# A minibinder at the surface of RsfS

The starting design is a 93-residue minibinder that lays two helices against RsfS, the bacterial ribosomal silencing factor.

Target sequence: MEPLLAILREAVDEKKAIDPVVLDLKNISSITDYFLICSGKTGVQVRSIVDNIMDKLSEAGIEQPSKEGYPEARWILLDFGNVVVHVMQETDREFYGLENLWHDAKLLN

Starting design: MVKVKVKLKGLIAEIIETYKDKNGKTRAKLFFLDEKTGEKGILDLLIDKDKKVEVYKEAKEKFKEEFKDILPLALTFTQIFLRAYEIYNKLTN

Co-folded model of the target and the binder:
């Protein structure tokens, strides 16, 4: 398991992220190796999940990525290059259906 | 010519034309449509398989510009396009 993924999965679990999933894209996409997708019920929770990710990265001495969508906190994207993290409000996750687009990806547990 | 169309929850992206720019990079005219709002248009996007990071970055910025007040929509279209780009690459290899 990618060490970065382990840190990210712990961070989202600590903030009770809803339905976290990791999609293995290595044989499907040339852009990145993994998506980590999870959700929160509110923008406050979504921001809290991302803040905890950033805290864990700081503790591990890992360079923090740029954050897209942080002020609105409907869909925050963190791009680590080989991993892309999507932290979304539940309603936006359901409405846009990002996971359905990558249905052929291997689900990691 | 290779046509690739991807649809997700009423959002459509279609590669309708490809060409080489003056620097030899492959580009596409991408049709997009949001069936719920009727919003549609054509974007000129890099799809060169040797420039993957640039493909992603340009698509993200152009969809963000197109849908600047609706960031989740822009991100969704970016992902739909990236799926189309991967399919295009497989069909043209």
């Amino acid at each position: 398991m990618e060490p970065l993924l382990a840190i990210l999965r712990e961070a989202v679990d600590e903030k009770k992220a809803i339905d976290p999933v990791v999609l293995d894209l290595k044989n499907i996409s040339s852009i990145t190796d993994y998506f980590l997708i999870c959700s929160g019920k509110t923008g406050v929770q979504v921001r809290s999940i991302v803040d905890n990710i950033m805290d864990k990265l700081s503790e591990a001495g890992i360079e923090q990525p740029s954050k897209e969508g942080y002020p609105e906190a409907r869909w925050i994207l963190l791009d680590f290059g080989n991993v892309v993290v999507h932290v979304m409000q539940e309603t936006d996750r359901e409405f846009y259906g990002l996971e359905n687009l990558w249905h052929d990806a291997k689900l990691l547990n | 010519m290779v046509k690739v169309k991807v649809k997700l929850k009423g959002l459509i992206a279609e590669i309708i034309e490809t060409y080489k720019d003056k620097n030899g990079k492959t580009r596409a005219k991408l049709f997009f449509l949001d069936e719920k709002t009727g919003e549609k248009g054509i974007l000129d996007l890099l799809i060169d398989k040797d420039k993957k990071v640039e493909v992603y970055k340009e698509a993200k910025e152009k969809f963000k510009e197109e849908f600047k007040d609706i960031l989740p929509l822009a991100l969704t279209f970016t992902q739909i396009f990236l799926r189309a780009y991967e399919i295009y690459n497989k069909l043209t290899n």

The binder's second helix supplies most of the interface. Its Pro72, Leu73, Leu75 and Thr76 cover target Trp75 and Tyr96, its Arg83 pairs with target Asp104, and its Glu86 hydrogen-bonds to target Ser29 and Ser30. The first helix runs past target Ile31 and Glu68.

All structures and outcomes here come from computational prediction, and none has been checked by experiment. Each variant is compared with its parent, the best design up to that point.

## The second helix and its neighbours

The variant with P72G and T76I scores below the starting design. In the parent, binder Pro72 rests against target Arg74, Trp75 and Tyr96, and binder Thr76 also meets that tyrosine. Glycine removes a ring suited to aromatic surfaces, a plausible cost, although the variant cannot be placed reliably.

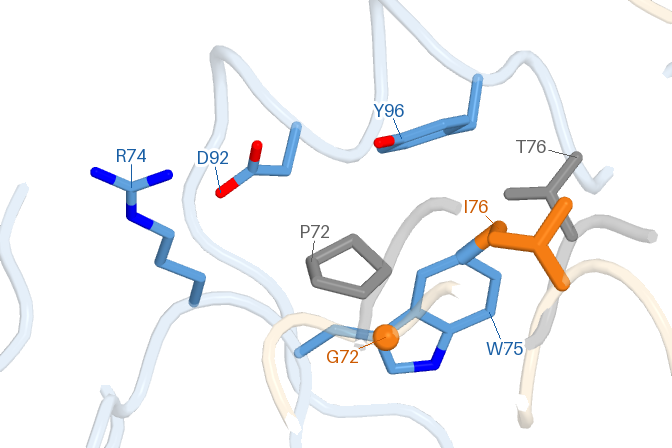
P72G and T76I near target Arg74, Trp75 and Tyr96, with old side chains gray, new ones orange and target residues blue. The close-ups each come from a single predicted structure, whose polar contacts are dashed; the text follows the consensus of the predictions, so the two can differ.

Combining Q79I with E86R also underperforms in silico. The parent's Gln79 hydrogen-bonds to target Trp102, and its Glu86 to target Ser29 and Ser30. The new geometry is uncertain, but isoleucine has no polar group and arginine cannot replace glutamate as an acceptor.

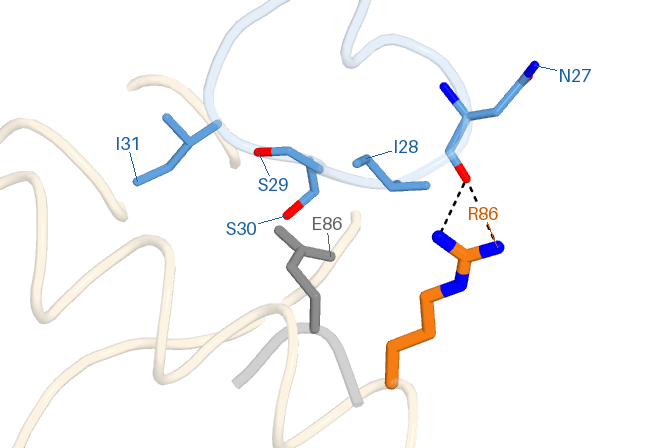
E86R beside target Ser29 and Ser30.

L75I with R83K scores far below the parent. Binder Leu75 originally touches target Trp75, while binder Arg83 lies along target Leu101 and Trp102 to reach Asp104. Both mutations look conservative, yet no dependable complex emerges, suggesting that branching or reach matters.

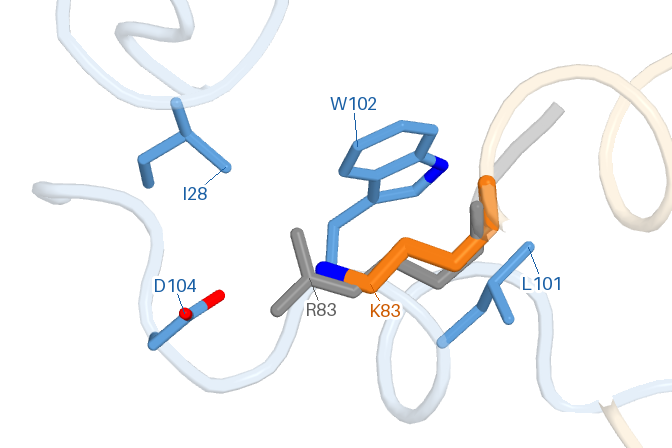
R83K near target Leu101, Trp102 and Asp104.

The pair K9E and L71D scores below the parent. Binder Lys9, in a loop, had hydrogen-bonded to the backbone of target Glu94, and binder Leu71 had grazed target Glu68 and Glu72. Adding acids near these glutamates may cause repulsion, though the placement is too doubtful to tell.

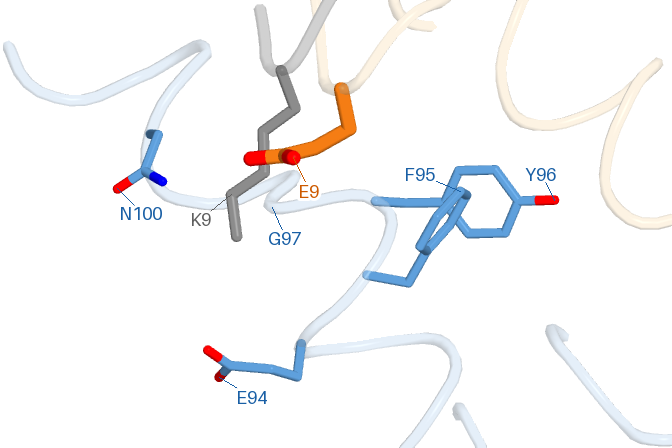
K9E near target Glu94, Phe95 and Tyr96.

Together, K52H, L82Y and E86Q underperform heavily in silico. All three original residues contact the target's Ser29 to Ile31 loop. A bulkier ring could crowd that loop and a neutral amide could weaken its hydrogen bonds, but there is no trustworthy structure to confirm either.

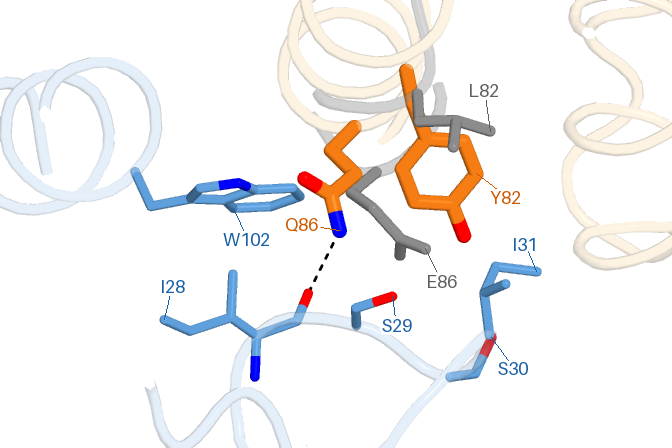
E86Q and L82Y near target Ser29, Ser30, Ile31 and Trp102.

L73W with E86Y likewise scores far below the parent. Tryptophan enlarges a side chain that lay against target Tyr96, while tyrosine replaces the carboxylate facing the target's serines. Poor fit at either end of the helix might explain why the docking becomes uncertain.

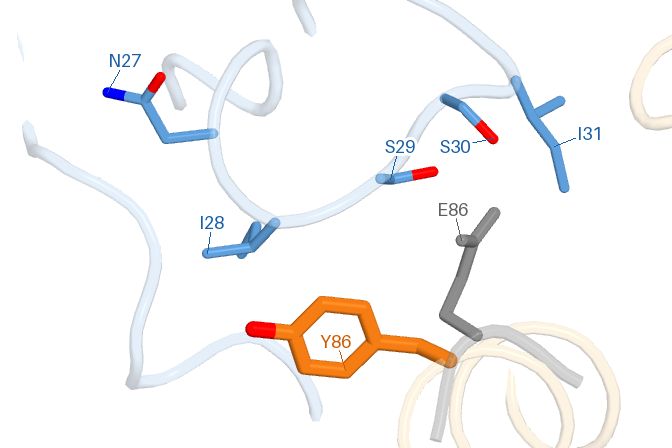
E86Y beside the target segment from Asn27 to Ile31.

The combination of Y56R, K64R and L71H scores below the parent. On the parent's first helix, Tyr56 covers target Ile31, and binder Lys64 pairs with target Glu68. Position 64 keeps its charge, whereas position 56 gains one beside a hydrophobic residue, a possible mismatch that the unsettled model cannot verify.

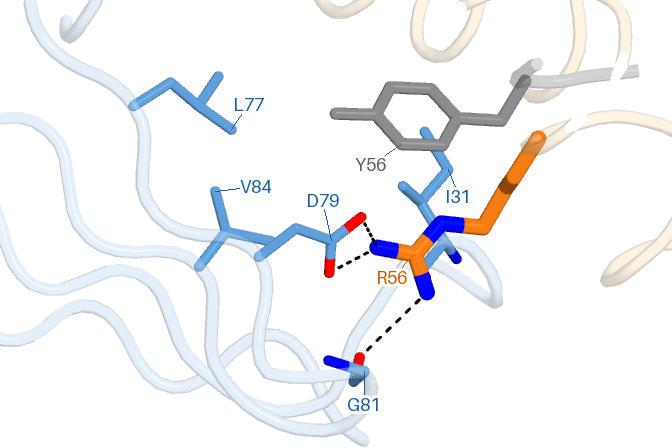
Y56R near target Ile31, Leu77, Asp79 and Val84.

L73M plus L75T underperforms in silico. The two binder leucines had leaned on target Tyr96 and Trp75, respectively. Threonine is shorter and more polar and may cover the indole less well, though the new contacts remain unresolved.

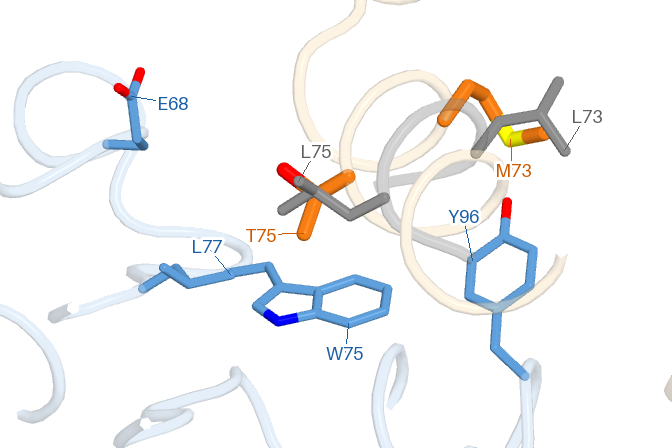
L75T and L73M near target Trp75, Leu77 and Tyr96.

With P72E and L73K, the design scores far below the parent. Charges replace nonpolar side chains on the patch formed by target Trp75 and Tyr96, and no credible arrangement is found. The cost of burying them is a likely reason. The starting design remains the parent.

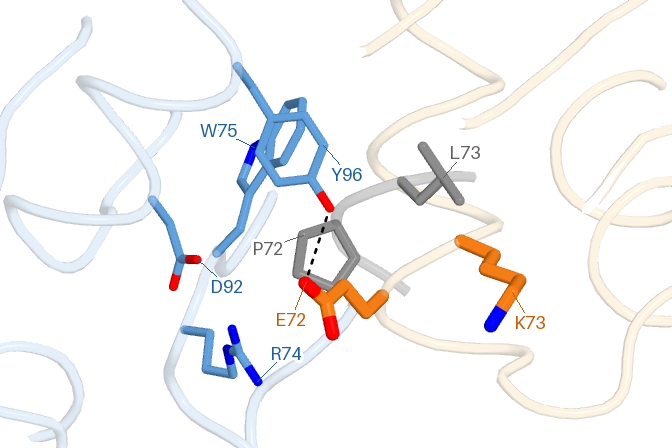
P72E and L73K near target Arg74, Trp75 and Tyr96.

## The first helix and the target's Ile31 loop

K52P with V53K scores far above the parent. Binder Lys52 touched target Ser30, and proline extends that contact to Ile31. Binder Val53 had no stable partner, whereas lysine hydrogen-bonds to the backbone of target Ile31 and Gly81. Loops often leave carbonyls free for such a donor, although neither mutation can be credited alone. Both are carried forward.

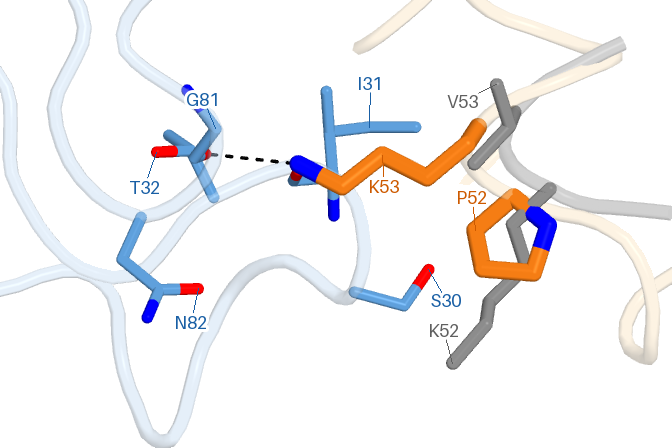
K52P and V53K near target Ser30, Ile31 and Gly81.

The reversion P52K, joined by T76G and I80L, scores below this new parent. Position 52 loses target Ile31, and binder Lys53 loses its backbone hydrogen bonds despite being unchanged. Binder Gly76 and Leu80 only skim target Tyr96 and Leu101, so the penalty may be shared.

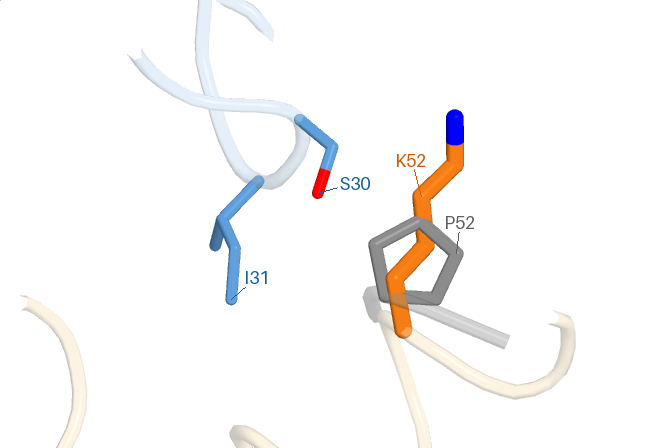
P52K beside target Ser30 and Ile31.

P52K and T76G, this time with Y85F, again underperform in silico. Binder Phe85 settles against target Ile31, which the tyrosine only brushed, but binder Gly76 offers little surface and Lys53 again lets go. The repetition suggests that proline helps position the neighbouring lysine, with the caveat that T76G is present both times.

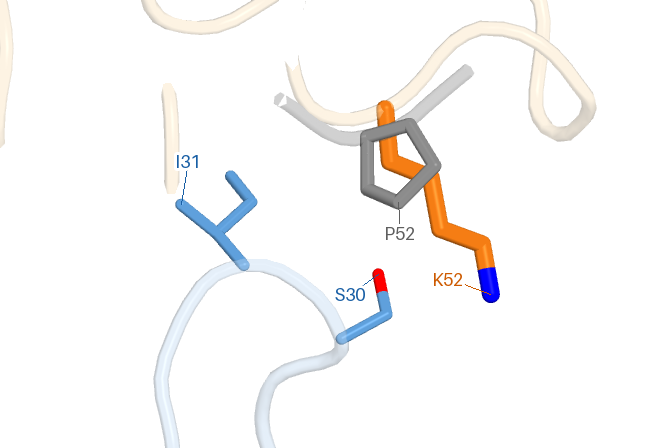
P52K in this variant, with target Ser30 and Ile31.

## The aromatic patch and the charged rim

K9N with R83S scores far below the parent. Binder Ser83 gives up target Leu101, Trp102 and Asp104 and bonds to target Ser29, while binder Asn9 finds the backbone of target Phe95. The binder shifts, gaining contacts at target Tyr96 and Asp92 but losing its Lys53 hydrogen bonds. Arginine's long reach may help hold the original orientation.

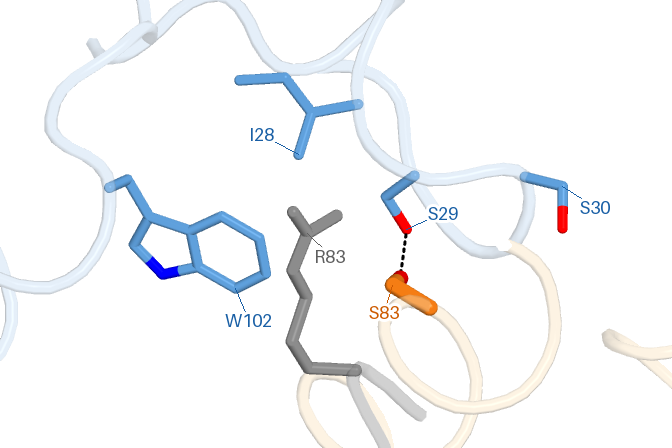
R83S near target Ser29 and Trp102, with the old binder superimposed on the new pose.

K9N combined with I70D and I80L outperforms the parent in silico. Binder Asn9 moves a backbone hydrogen bond from target Glu94 to Phe95. Binder Ile70 had hardly engaged the target, whereas aspartate forms a salt bridge with target Arg74, a plausible gain at the rim. Binder Leu80 keeps the contact with target Leu101. All three mutations pass into the parent.

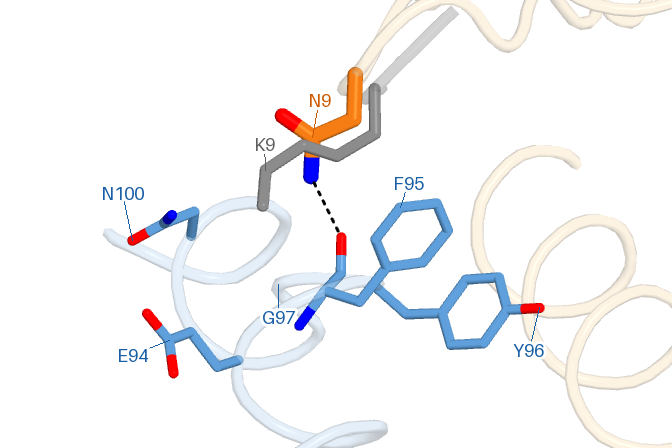
K9N near target Glu94, Phe95 and Tyr96.

P52Y with L71Q underperforms by a wide margin in silico. Binder Tyr52 still meets target Ser30 and Ile31, and binder Gln71 adds a hydrogen bond to the backbone of target Trp75. Yet the bonds from binder Lys53 vanish, again consistent with proline setting the local geometry.

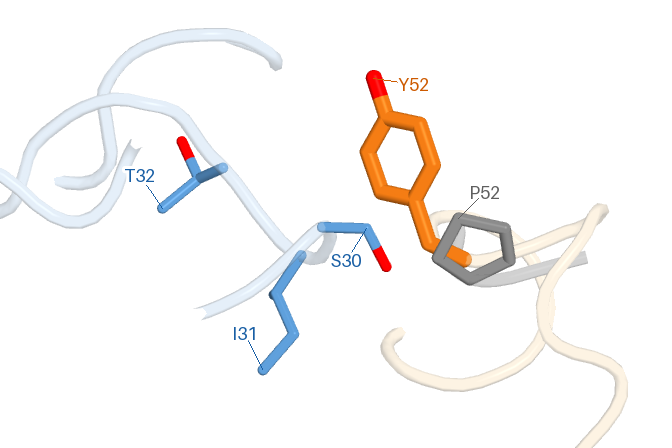
P52Y beside target Ser30, Ile31 and Thr32.

The double truncation K53G and R83A scores far below the parent. Binder Gly53 cannot reach the target backbone, and binder Ala83 retains target Leu101 but loses Trp102 and Asp104. Polar links disappear from both helices at once, so their separate costs are unknown.

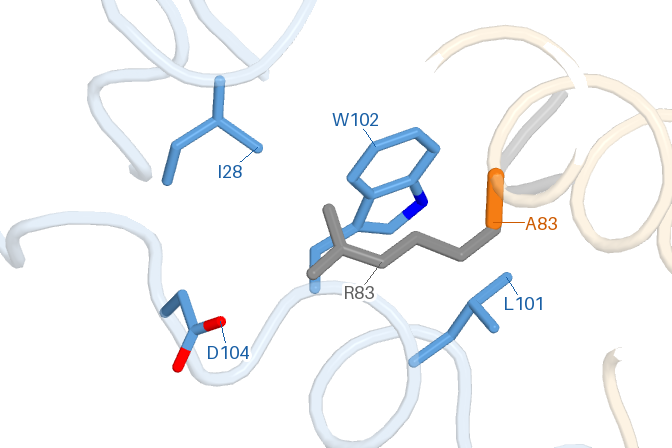
R83A near target Leu101, Trp102 and Asp104.

N9I with L75H scores above the parent. Binder Ile9 trades a hydrogen bond for nonpolar contact with target Phe95 and Tyr96. Binder His75 preserves leucine's contact with target Trp75, bonds to its backbone and also reaches target Leu77. A ring with polar nitrogens seems well suited to this strand. Elsewhere, binder Lys60 gains a salt bridge with target Asp79, while binder Leu80 slips off target Leu101. Both mutations are kept.

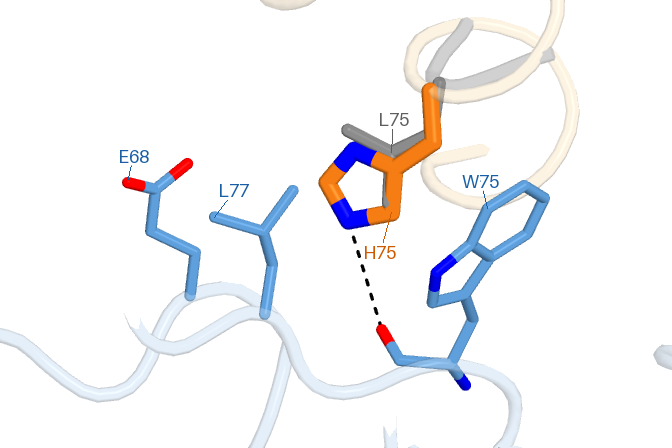
L75H near target Glu68, Trp75 and Leu77.

The variant carrying K36L, D70E and R83Y scores below the updated parent. Position 36 loses a marginal contact with target Phe95. Binder Asp70 now only grazes target Arg74, and the longer glutamate restores that bridge and bonds to target Tyr96. Binder Tyr83 still covers target Leu101 and Trp102 but cannot form the salt bridge to Asp104, a loss that may outweigh those gains.

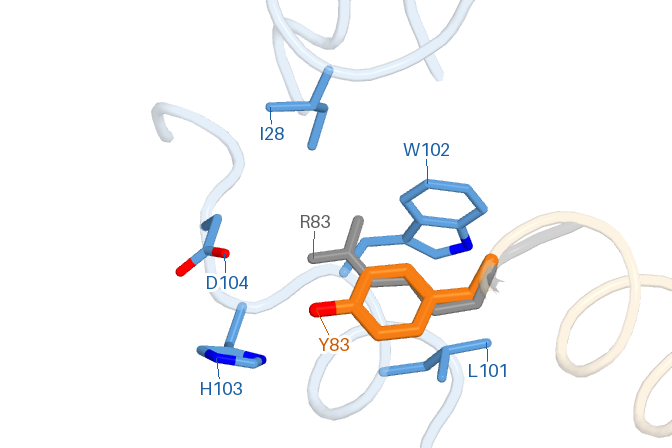
R83Y near target Leu101, Trp102 and Asp104.

I9W with T76V scores about level with the parent. Binder Trp9 spreads beyond target Phe95 and Tyr96 to Gly97 and Asn100, and binder Val76 touches target Trp75 as well as Tyr96. The contacts do not explain why this wider footprint brings no gain, and neither mutation is retained.

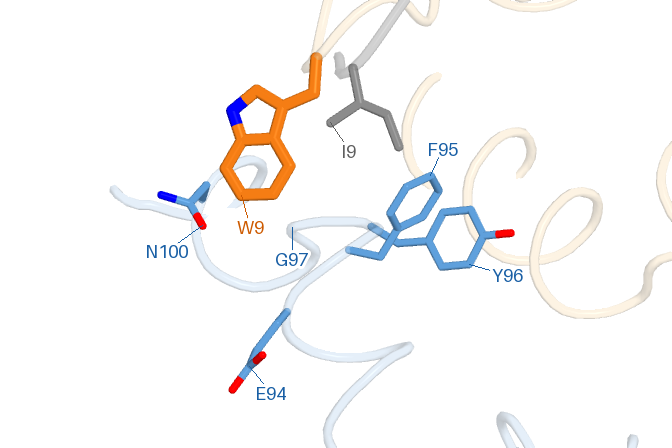
I9W near target Phe95, Tyr96, Gly97 and Asn100.

## The whole interface

The best design is the parent established by N9I and L75H. It differs from the start by K9I, K52P, V53K, I70D, L75H and I80L, scores far above it, and has a confidently predicted interface.

Final design: MVKVKVKLIGLIAEIIETYKDKNGKTRAKLFFLDEKTGEKGILDLLIDKDKPKEVYKEAKEKFKEEFKDDLPLAHTFTQLFLRAYEIYNKLTN

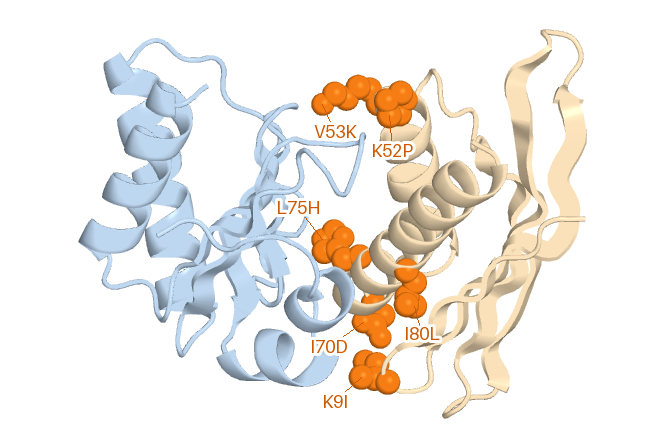
The final complex, with the target pale blue, the binder pale orange and side chains that differ from the start as orange spheres.

On the binder's first helix, the predictions favor proline at 52 beside a long hydrogen-bond donor, Lys53, directed at the backbone of target Ile31 and Gly81. Binder Tyr56 covers target Ile31 and Val84, while lysines at 60 and 64 face the acidic patch of target Glu68 and Asp79.

Over target Trp75, Phe95 and Tyr96, they favor uncharged binder residues: Pro72, Thr76, a histidine at 75 that both packs and hydrogen-bonds, and a hydrophobic side chain at 9. Further along, they favor keeping binder Gln79 for target Trp102, binder Arg83 for target Asp104, and binder Glu86 for target Ser29 and Ser30.

The changes to avoid are those seen in lower-scoring variants: replacing binder Pro52, Lys53, Arg83 or Glu86, placing charges at 72 and 73, or reducing 72 or 76 to glycine. Because every variant combines mutations, these preferences remain inferences about predicted binding.